How does a small helical protein grip a patch that is greasy in the middle and charged around the rim? The bacterial ribonuclease VapC poses this problem: its aliphatic and aromatic side chains lie beside a proline-containing loop, among acidic and basic groups that are costly to pull out of water.

The target sequence is: MRYLLDANVLSEAVRPRPDSGVANWLVQHEAGAAISELTIGEFTKGAFFLPAGPKRKRILAWIADVEAVFDDRLLPLSREVLKTWGQLSGAHETQGRRWPVIDSLLAATALLHDLTIVTRNTADFPPEVRTFNPWKK

Our starting minibinder, 73 residues long, is: QSSEDIVAAVVSLLRRAIAEIVKSGAGEDEALTSIFESLVPYVEPYGFSDDDRFELFMEFFVIVFRLNKERRR

Modelled complex:
Amino acid sequence: MRYLLDANVLSEAVRPRPDSGVANWLVQHEAGAAISELTIGEFTKGAFFLPAGPKRKRILAWIADVEAVFDDRLLPLSREVLKTWGQLSGAHETQGRRWPVIDSLLAATALLHDLTIVTRNTADFPPEVRTFNPWKK
Amino acid sequence: QSSEDIVAAVVSLLRRAIAEIVKSGAGEDEALTSIFESLVPYVEPYGFSDDDRFELFMEFFVIVFRLNKERRR
């Protein structure tokens, strides 16, 4: 297990015209990647921007498939993650540095499990965590 | 025209092609990458809508993820 996917990586891969760098990276490296329970929540939120109907149902089914295939690579938002997040955020906020809560929770998950975050927005994450951007330039 | 029928047919072909790649073993990642890179030009002449493309890519990546899960065992 080497990578933790930001939600924007899987979202990109299923867009109508996905970035080829992202898609190819996923084909080649997904087996060593984890996702957070936060990402399941973000996908569910996205599905509920649509009205009730067949399209929402299809996206919810896809989310369930993703949960099932990631299995033990679906990392919980655990007490240990939350304690790590508190330590990370507290130390930076005393120095006036803040990150969005979802990104800092993902960073805490990556630190706890010694993972590299795969994301489009590497600048959104604290310097303690390794990041990688698979988008083509 | 039923775009759902066309998408289902393409997904069926993808499942068979990927199953053959997994059965062969070597070079699986390169073969899967090649399938993905061919997918957009392959569907372009059929005039797939954004919804059809979304469906296709959702199915493709779930198939890839399932195969990788099976290989980890």

Every structure here is a computed model, and every verdict on binding is a prediction from that model rather than a measurement.

The binder starts with its second and third helices against the target. Helix 2 lies along target P18, A23, N24 and V27. Helix 3 runs from target P16 past V14 and W62 to V69 and F70, forming salt bridges with target K55, R58, D65 and D71. Each mutant changes the binder, and each is built on and compared with the best design so far.

What is your verdict on F54→Q/N68→L: a help, a hindrance, or neither?

Prediction: A help. In helix 3, binder F54 rests against target V14 and I59, whereas glutamine hydrogen-bonds to the V14 backbone. Binder position 68 makes the opposite trade, giving up a hydrogen bond to target E30 and contact with A31 for a leucine that leans on E30. Binder R53 also gains a hydrogen bond to the backbone of target P16. Satisfying backbone polar groups may be useful here, but we cannot divide the credit. Both substitutions carry forward.

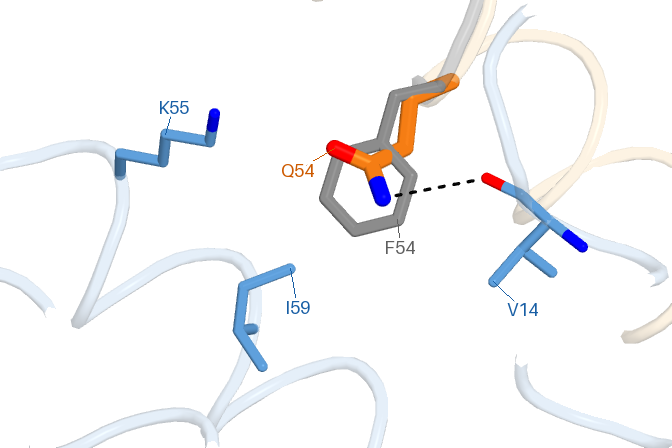
F54→Q is shown with target V14, K55 and I59, the old side chain in gray, the new one in orange and the target residues in blue. Here and below, any dashes link polar atoms that lie close in one sampled model; the text counts only contacts that most of the models share.

Say we put A31→K/R53→Q into the binder. Gain, loss, or no real change?

Prediction: Loss. Binder position 31, in helix 2, has no lasting target contact in either form. In helix 3, Q53 stays against target P16, moves its backbone hydrogen bond from P16 to R17, and removes a positive charge near that arginine. This sounds attractive, but binder Q54 loses its bond to target V14, and binder F60 and F61 lose target V27 and L26, respectively. Those losses may outweigh the relief, and we drop the pair.

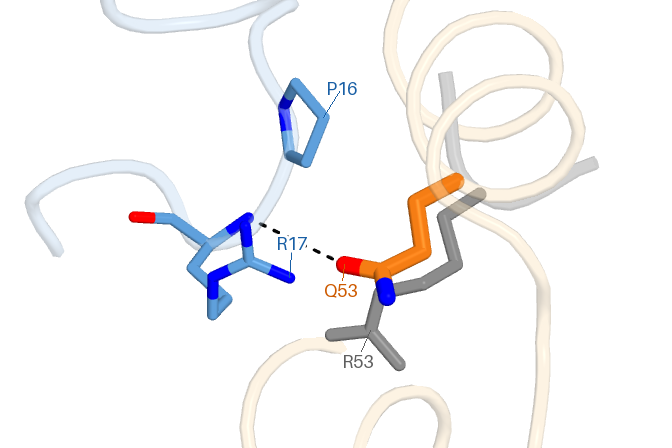
R53→Q is shown beside target P16 and R17.

Does D29→K/R73→K strengthen binding?

Prediction: Yes, it strengthens binding. In helix 2, binder K29 keeps the aspartate's contact with target Q28 and adds a hydrogen bond to its backbone. Lysine can donate to a carbonyl, which a charged aspartate cannot. Binder position 73, at the chain's end, makes no steady contact either way, so K29 is the likelier contributor, though it is not tested alone. Both lysines stay.

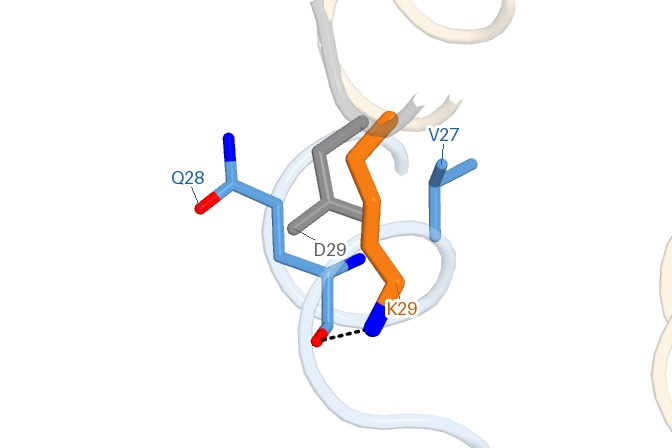
D29→K is shown with target V27 and Q28.

Give me a call on E37→Q/R72→H: keep, cut, or indifferent?

Prediction: Cut; binding worsens. Binder E37 in helix 2 hydrogen-bonds to target N24, while binder R72 in helix 3 forms a salt bridge with target E30 and touches target A31. Neither replacement holds a steady contact. Histidine should ease repulsion from target R73, but apparently that does not repay what the pair gives up.

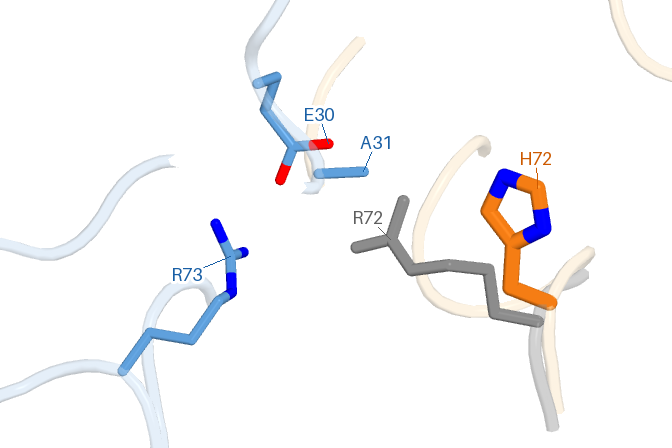
R72→H is shown near target E30, A31 and R73.

Would K29→I/T33→L be a step backward?

Prediction: Yes, binding worsens greatly. Both sit in helix 2. Binder I29 still touches target Q28 but cannot make lysine's hydrogen bond, while L33 extends threonine's contact with target N24 to V27 and Q28. Further off, the bond from binder Q54 to target V14 disappears, as does the salt bridge from binder E59 to target R58. The added nonpolar contact seems not to cover the polar losses, and neither substitution stays.

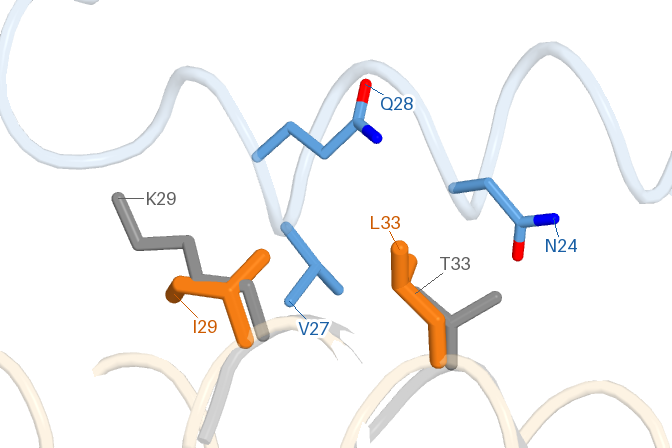
T33→L and K29→I are shown with target N24, V27 and Q28.

Does the F57→I/K69→L mutant enhance binding?

Prediction: No, it reduces binding sharply. In helix 3, binder I57 retains the ring's contacts with target P16 and P18 and adds V14. Binder L69 still lies against target V69 and D71, but forfeits lysine's salt bridge to D71 and its hydrogen bond to the backbone of target A68. Losing that charge, losing the flat ring, or both could be responsible. We discard the pair.

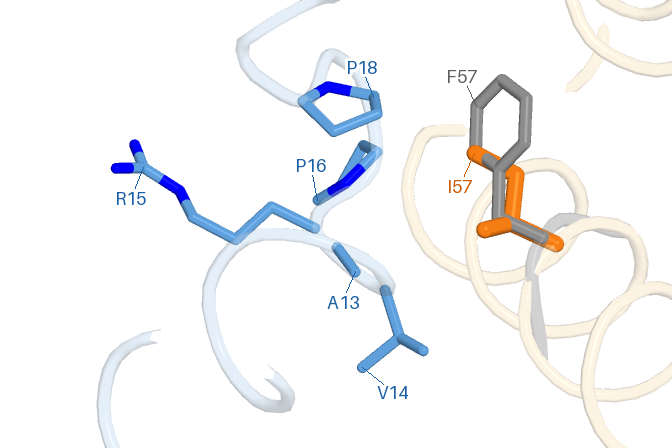
F57→I is shown among target A13, V14, R15, P16 and P18.

How would you judge V40→K: a help, a hindrance, or neither?

Prediction: A hindrance. Binder V40, in helix 2, has no persistent target contact, whereas lysine hydrogen-bonds to target S20 and the P18 backbone. Binder E37 also gains a bond to S20, while binder M58 loses target I59. The contacts do not readily explain the result; perhaps the new bonds merely replace those to water. Valine stays.

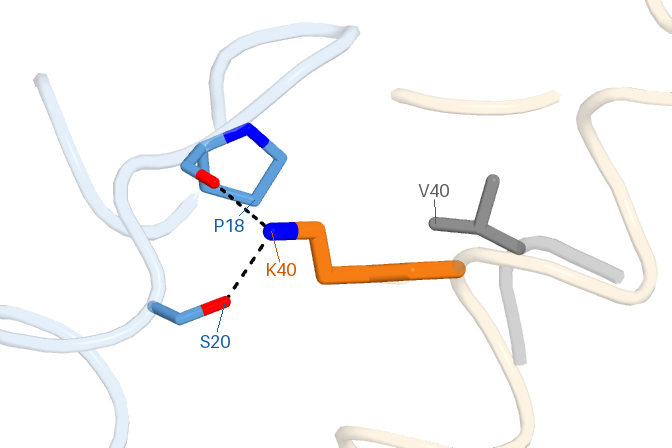
V40→K is shown beside target P18 and S20.

Suppose we make T33→M. Gain, loss, or no real change?

Prediction: Gain. Binder T33 touches only target N24, while methionine reaches from helix 2 to A23 and V27 as well. Binder F36 picks up target S20, although binder E37 loses its hydrogen bond to N24. A flexible, unbranched chain plausibly fits this largely nonpolar helix face well. The earlier leucine came with a second substitution, so it offers no clean comparison. M33 carries forward.

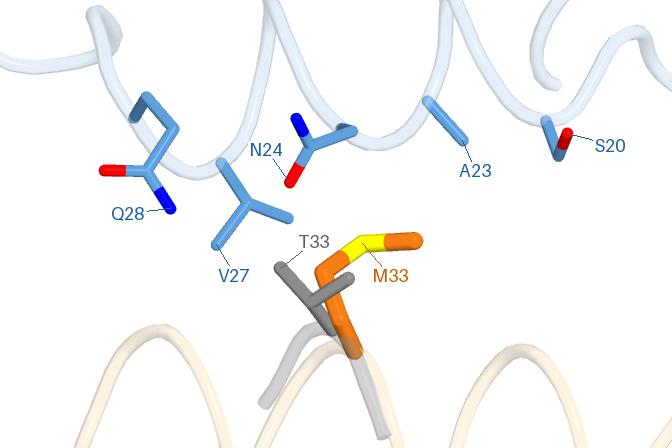
T33→M is shown with target S20, A23, N24, V27 and Q28.

Does F57→Y strengthen the binder's hold?

Prediction: Yes, it strengthens binding. This helix 3 ring keeps target P18 and exchanges P16 for V14. Binder F65 gains target L10, while binder M58 and E59 lose their interactions with target R58. The new hydroxyl shows no hydrogen bond to the target, so better seating on the hydrophobic patch is a reasonable inference. Y57 joins the best design so far.

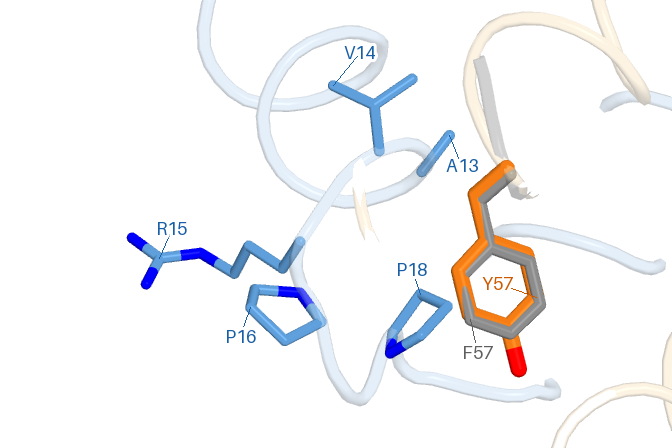
F57→Y is shown among target A13, V14, R15, P16 and P18.

Your call on F36→N/D50→G: keep, cut, or indifferent?

Prediction: Cut; binding is far worse. Binder F36 in helix 2 covers target P18, S20 and A23, and asparagine replaces all that with a hydrogen bond to target N24. In helix 3, binder D50 rests on target P16, which glycine only grazes. Uncovering the ring's footprint is probably costly, but glycine may also loosen its helix.

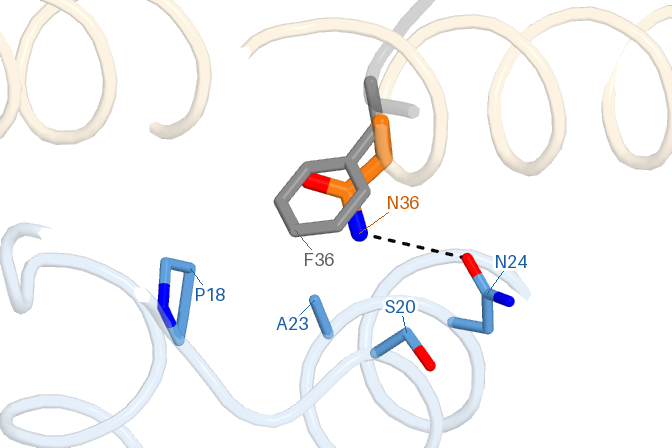
F36→N is shown with target P18, S20, A23 and N24.

Would E37→F set this binder back?

Prediction: Yes, binding worsens by a wide margin. Binder E37 in helix 2 now just brushes target S20. Phenylalanine settles against that serine, while neighbouring binder F36 loses it. The rings may compete for space, though such modest contact changes hardly explain so large a drop. We retain glutamate.

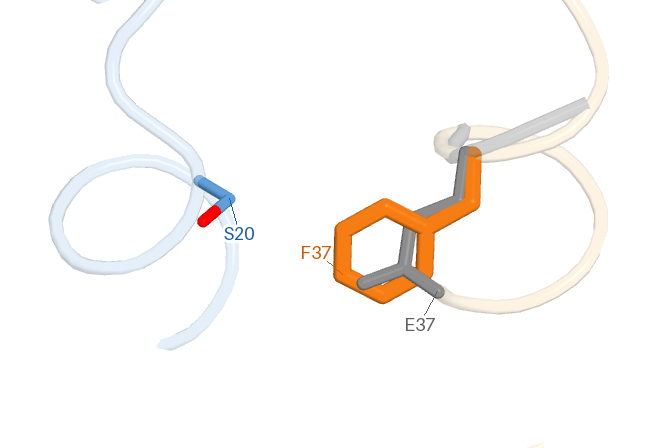
E37→F is shown next to target S20.

Does F36→M/R53→S enhance binding?

Prediction: No, it greatly reduces binding. Binder M36 keeps target A23 and reaches V27, but leaves P18 and S20. Binder S53 still touches target P16 without placing a like charge near R17, and binder Q54 loses its bond to target V14, as in the earlier mutant lacking R53. Hydrophobicity alone may be insufficient at position 36, or arginine may help position helix 3. Neither substitution is kept.

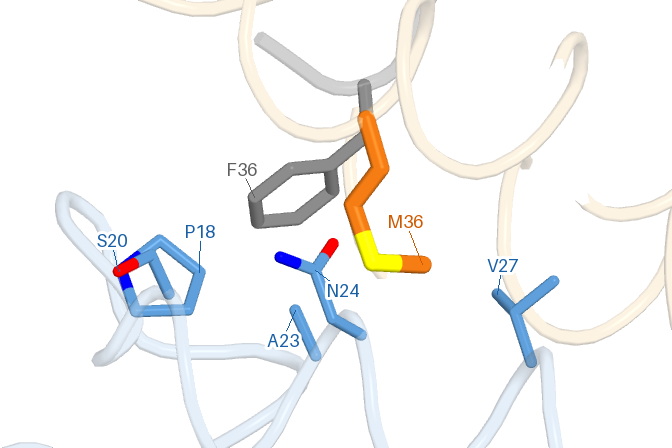
F36→M is shown with target P18, S20, A23, N24 and V27.

What do you make of A9→L/M58→E: a help, a hindrance, or neither?

Prediction: A severe hindrance. Binder A9 in helix 1 has no steady target contact, while binder M58 in helix 3 nestles against target V14 and W62. The mutant cannot be placed reliably on the target, so we have no new contacts to read. Burying a carboxylate against those nonpolar residues is a likely cause, although leucine could also disturb the binder's fold. We reject both.

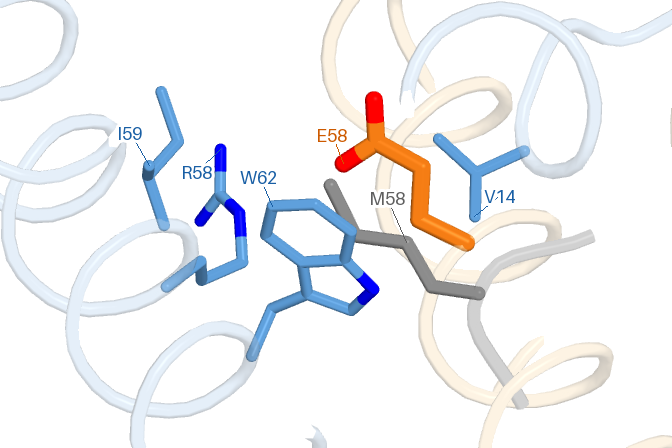
M58→E is shown with target V14, R58, I59 and W62.

Say we introduce F61→L. Gain, loss, or no real change?

Prediction: Loss. From helix 3, binder F61 presses against target A13, A23 and L26. Leucine only skims target L10, V14, L26 and W62, and binder F65 loses target L10. The smaller side chain seems to underfill this hydrophobic space, so phenylalanine stays.

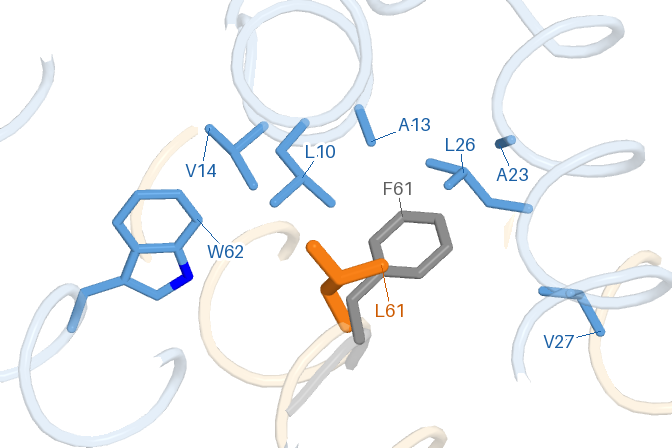
F61→L is shown among target L10, A13, V14, A23, L26, V27 and W62.

Does K29→S/L68→H strengthen binding?

Prediction: No, binding gets much weaker. Binder S29 in helix 2 preserves contact with target V27 and Q28. In helix 3, H68 hydrogen-bonds to target E30, where leucine simply rests, and touches target A31. Nothing local explains the drop. However, binder M33 loses target N24 and binder F36 loses target P18 and S20, suggesting that helix 2 sits less well. We leave this pair behind.

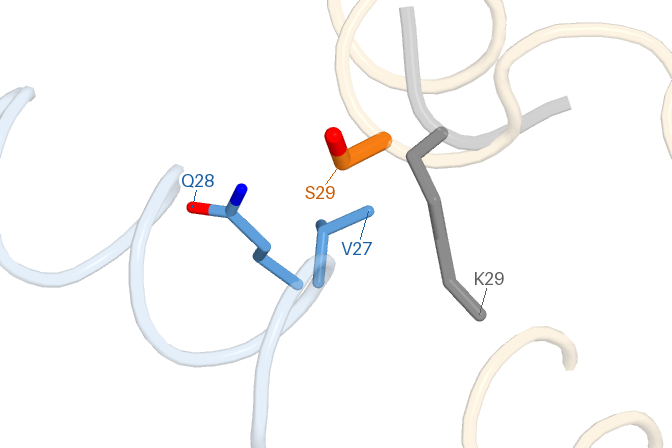
K29→S is shown beside target V27 and Q28.

Give me a call on S34→D: keep, cut, or indifferent?

Prediction: Indifferent; binding is about flat. Neither side chain at this helix 2 position steadily engages the target, so the added charge presumably stays in water. We remain with serine.

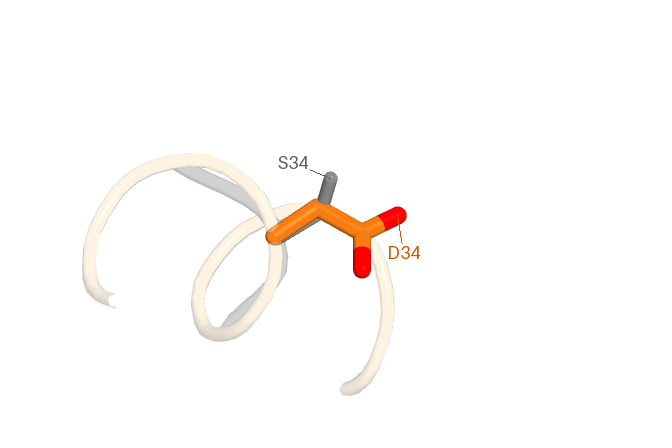
S34→D is shown with no target residue close enough to draw.

The best design overall therefore carries D29→K/T33→M/F54→Q/F57→Y/N68→L/R73→K. It is predicted to bind far better than the start, with a confidently modelled interface.

Its sequence is: QSSEDIVAAVVSLLRRAIAEIVKSGAGEKEALMSIFESLVPYVEPYGFSDDDRQELYMEFFVIVFRLLKERRK

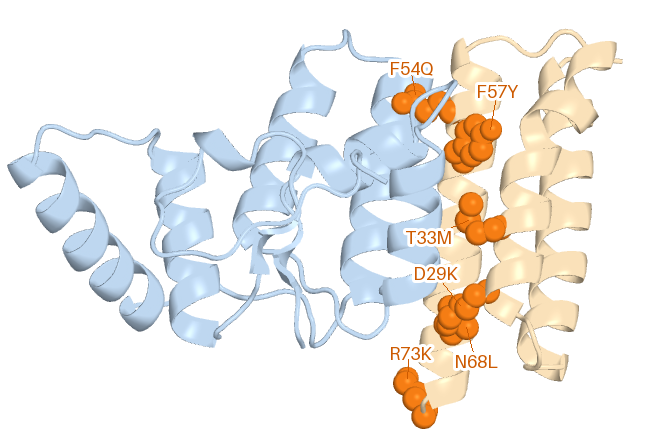
The whole final complex is shown with the target in pale blue, the binder in pale orange and the side chains that differ from the start as orange spheres.

So what does this target want from a binder? The predictions favor a well-filled nonpolar centre. On helix 2, that means binder M33 against target A23, N24 and V27, and binder F36 over target P18, S20 and A23. On helix 3, it means binder Y57 against target V14 and P18, binder M58 against target V14 and W62, and binder F61 against target A13, A23 and L26. Single substitutions support the choices at 33, 57 and 61, whereas the evidence at 36 and 58 comes from pairs. Binder F65 also covers a broad patch, including target L10, V69 and F70, but is never varied.

Around that centre, the favored design offers matched polar partners: binder Q54 for the backbone of target V14, binder K69 for target D71, and binder R72 for target E30. It also keeps binder K29 by target Q28, binder L68 by target E30, and binder R53 by target P16 despite the nearby positive charge, all on evidence from paired substitutions.

The predictions argue against shrinking the central rings, putting charge at binder position 58, stripping the basic residues at 69 and 72, or adding phenylalanine at 37 or lysine at 40. They favor judging any new contact by what happens to the rest of the interface.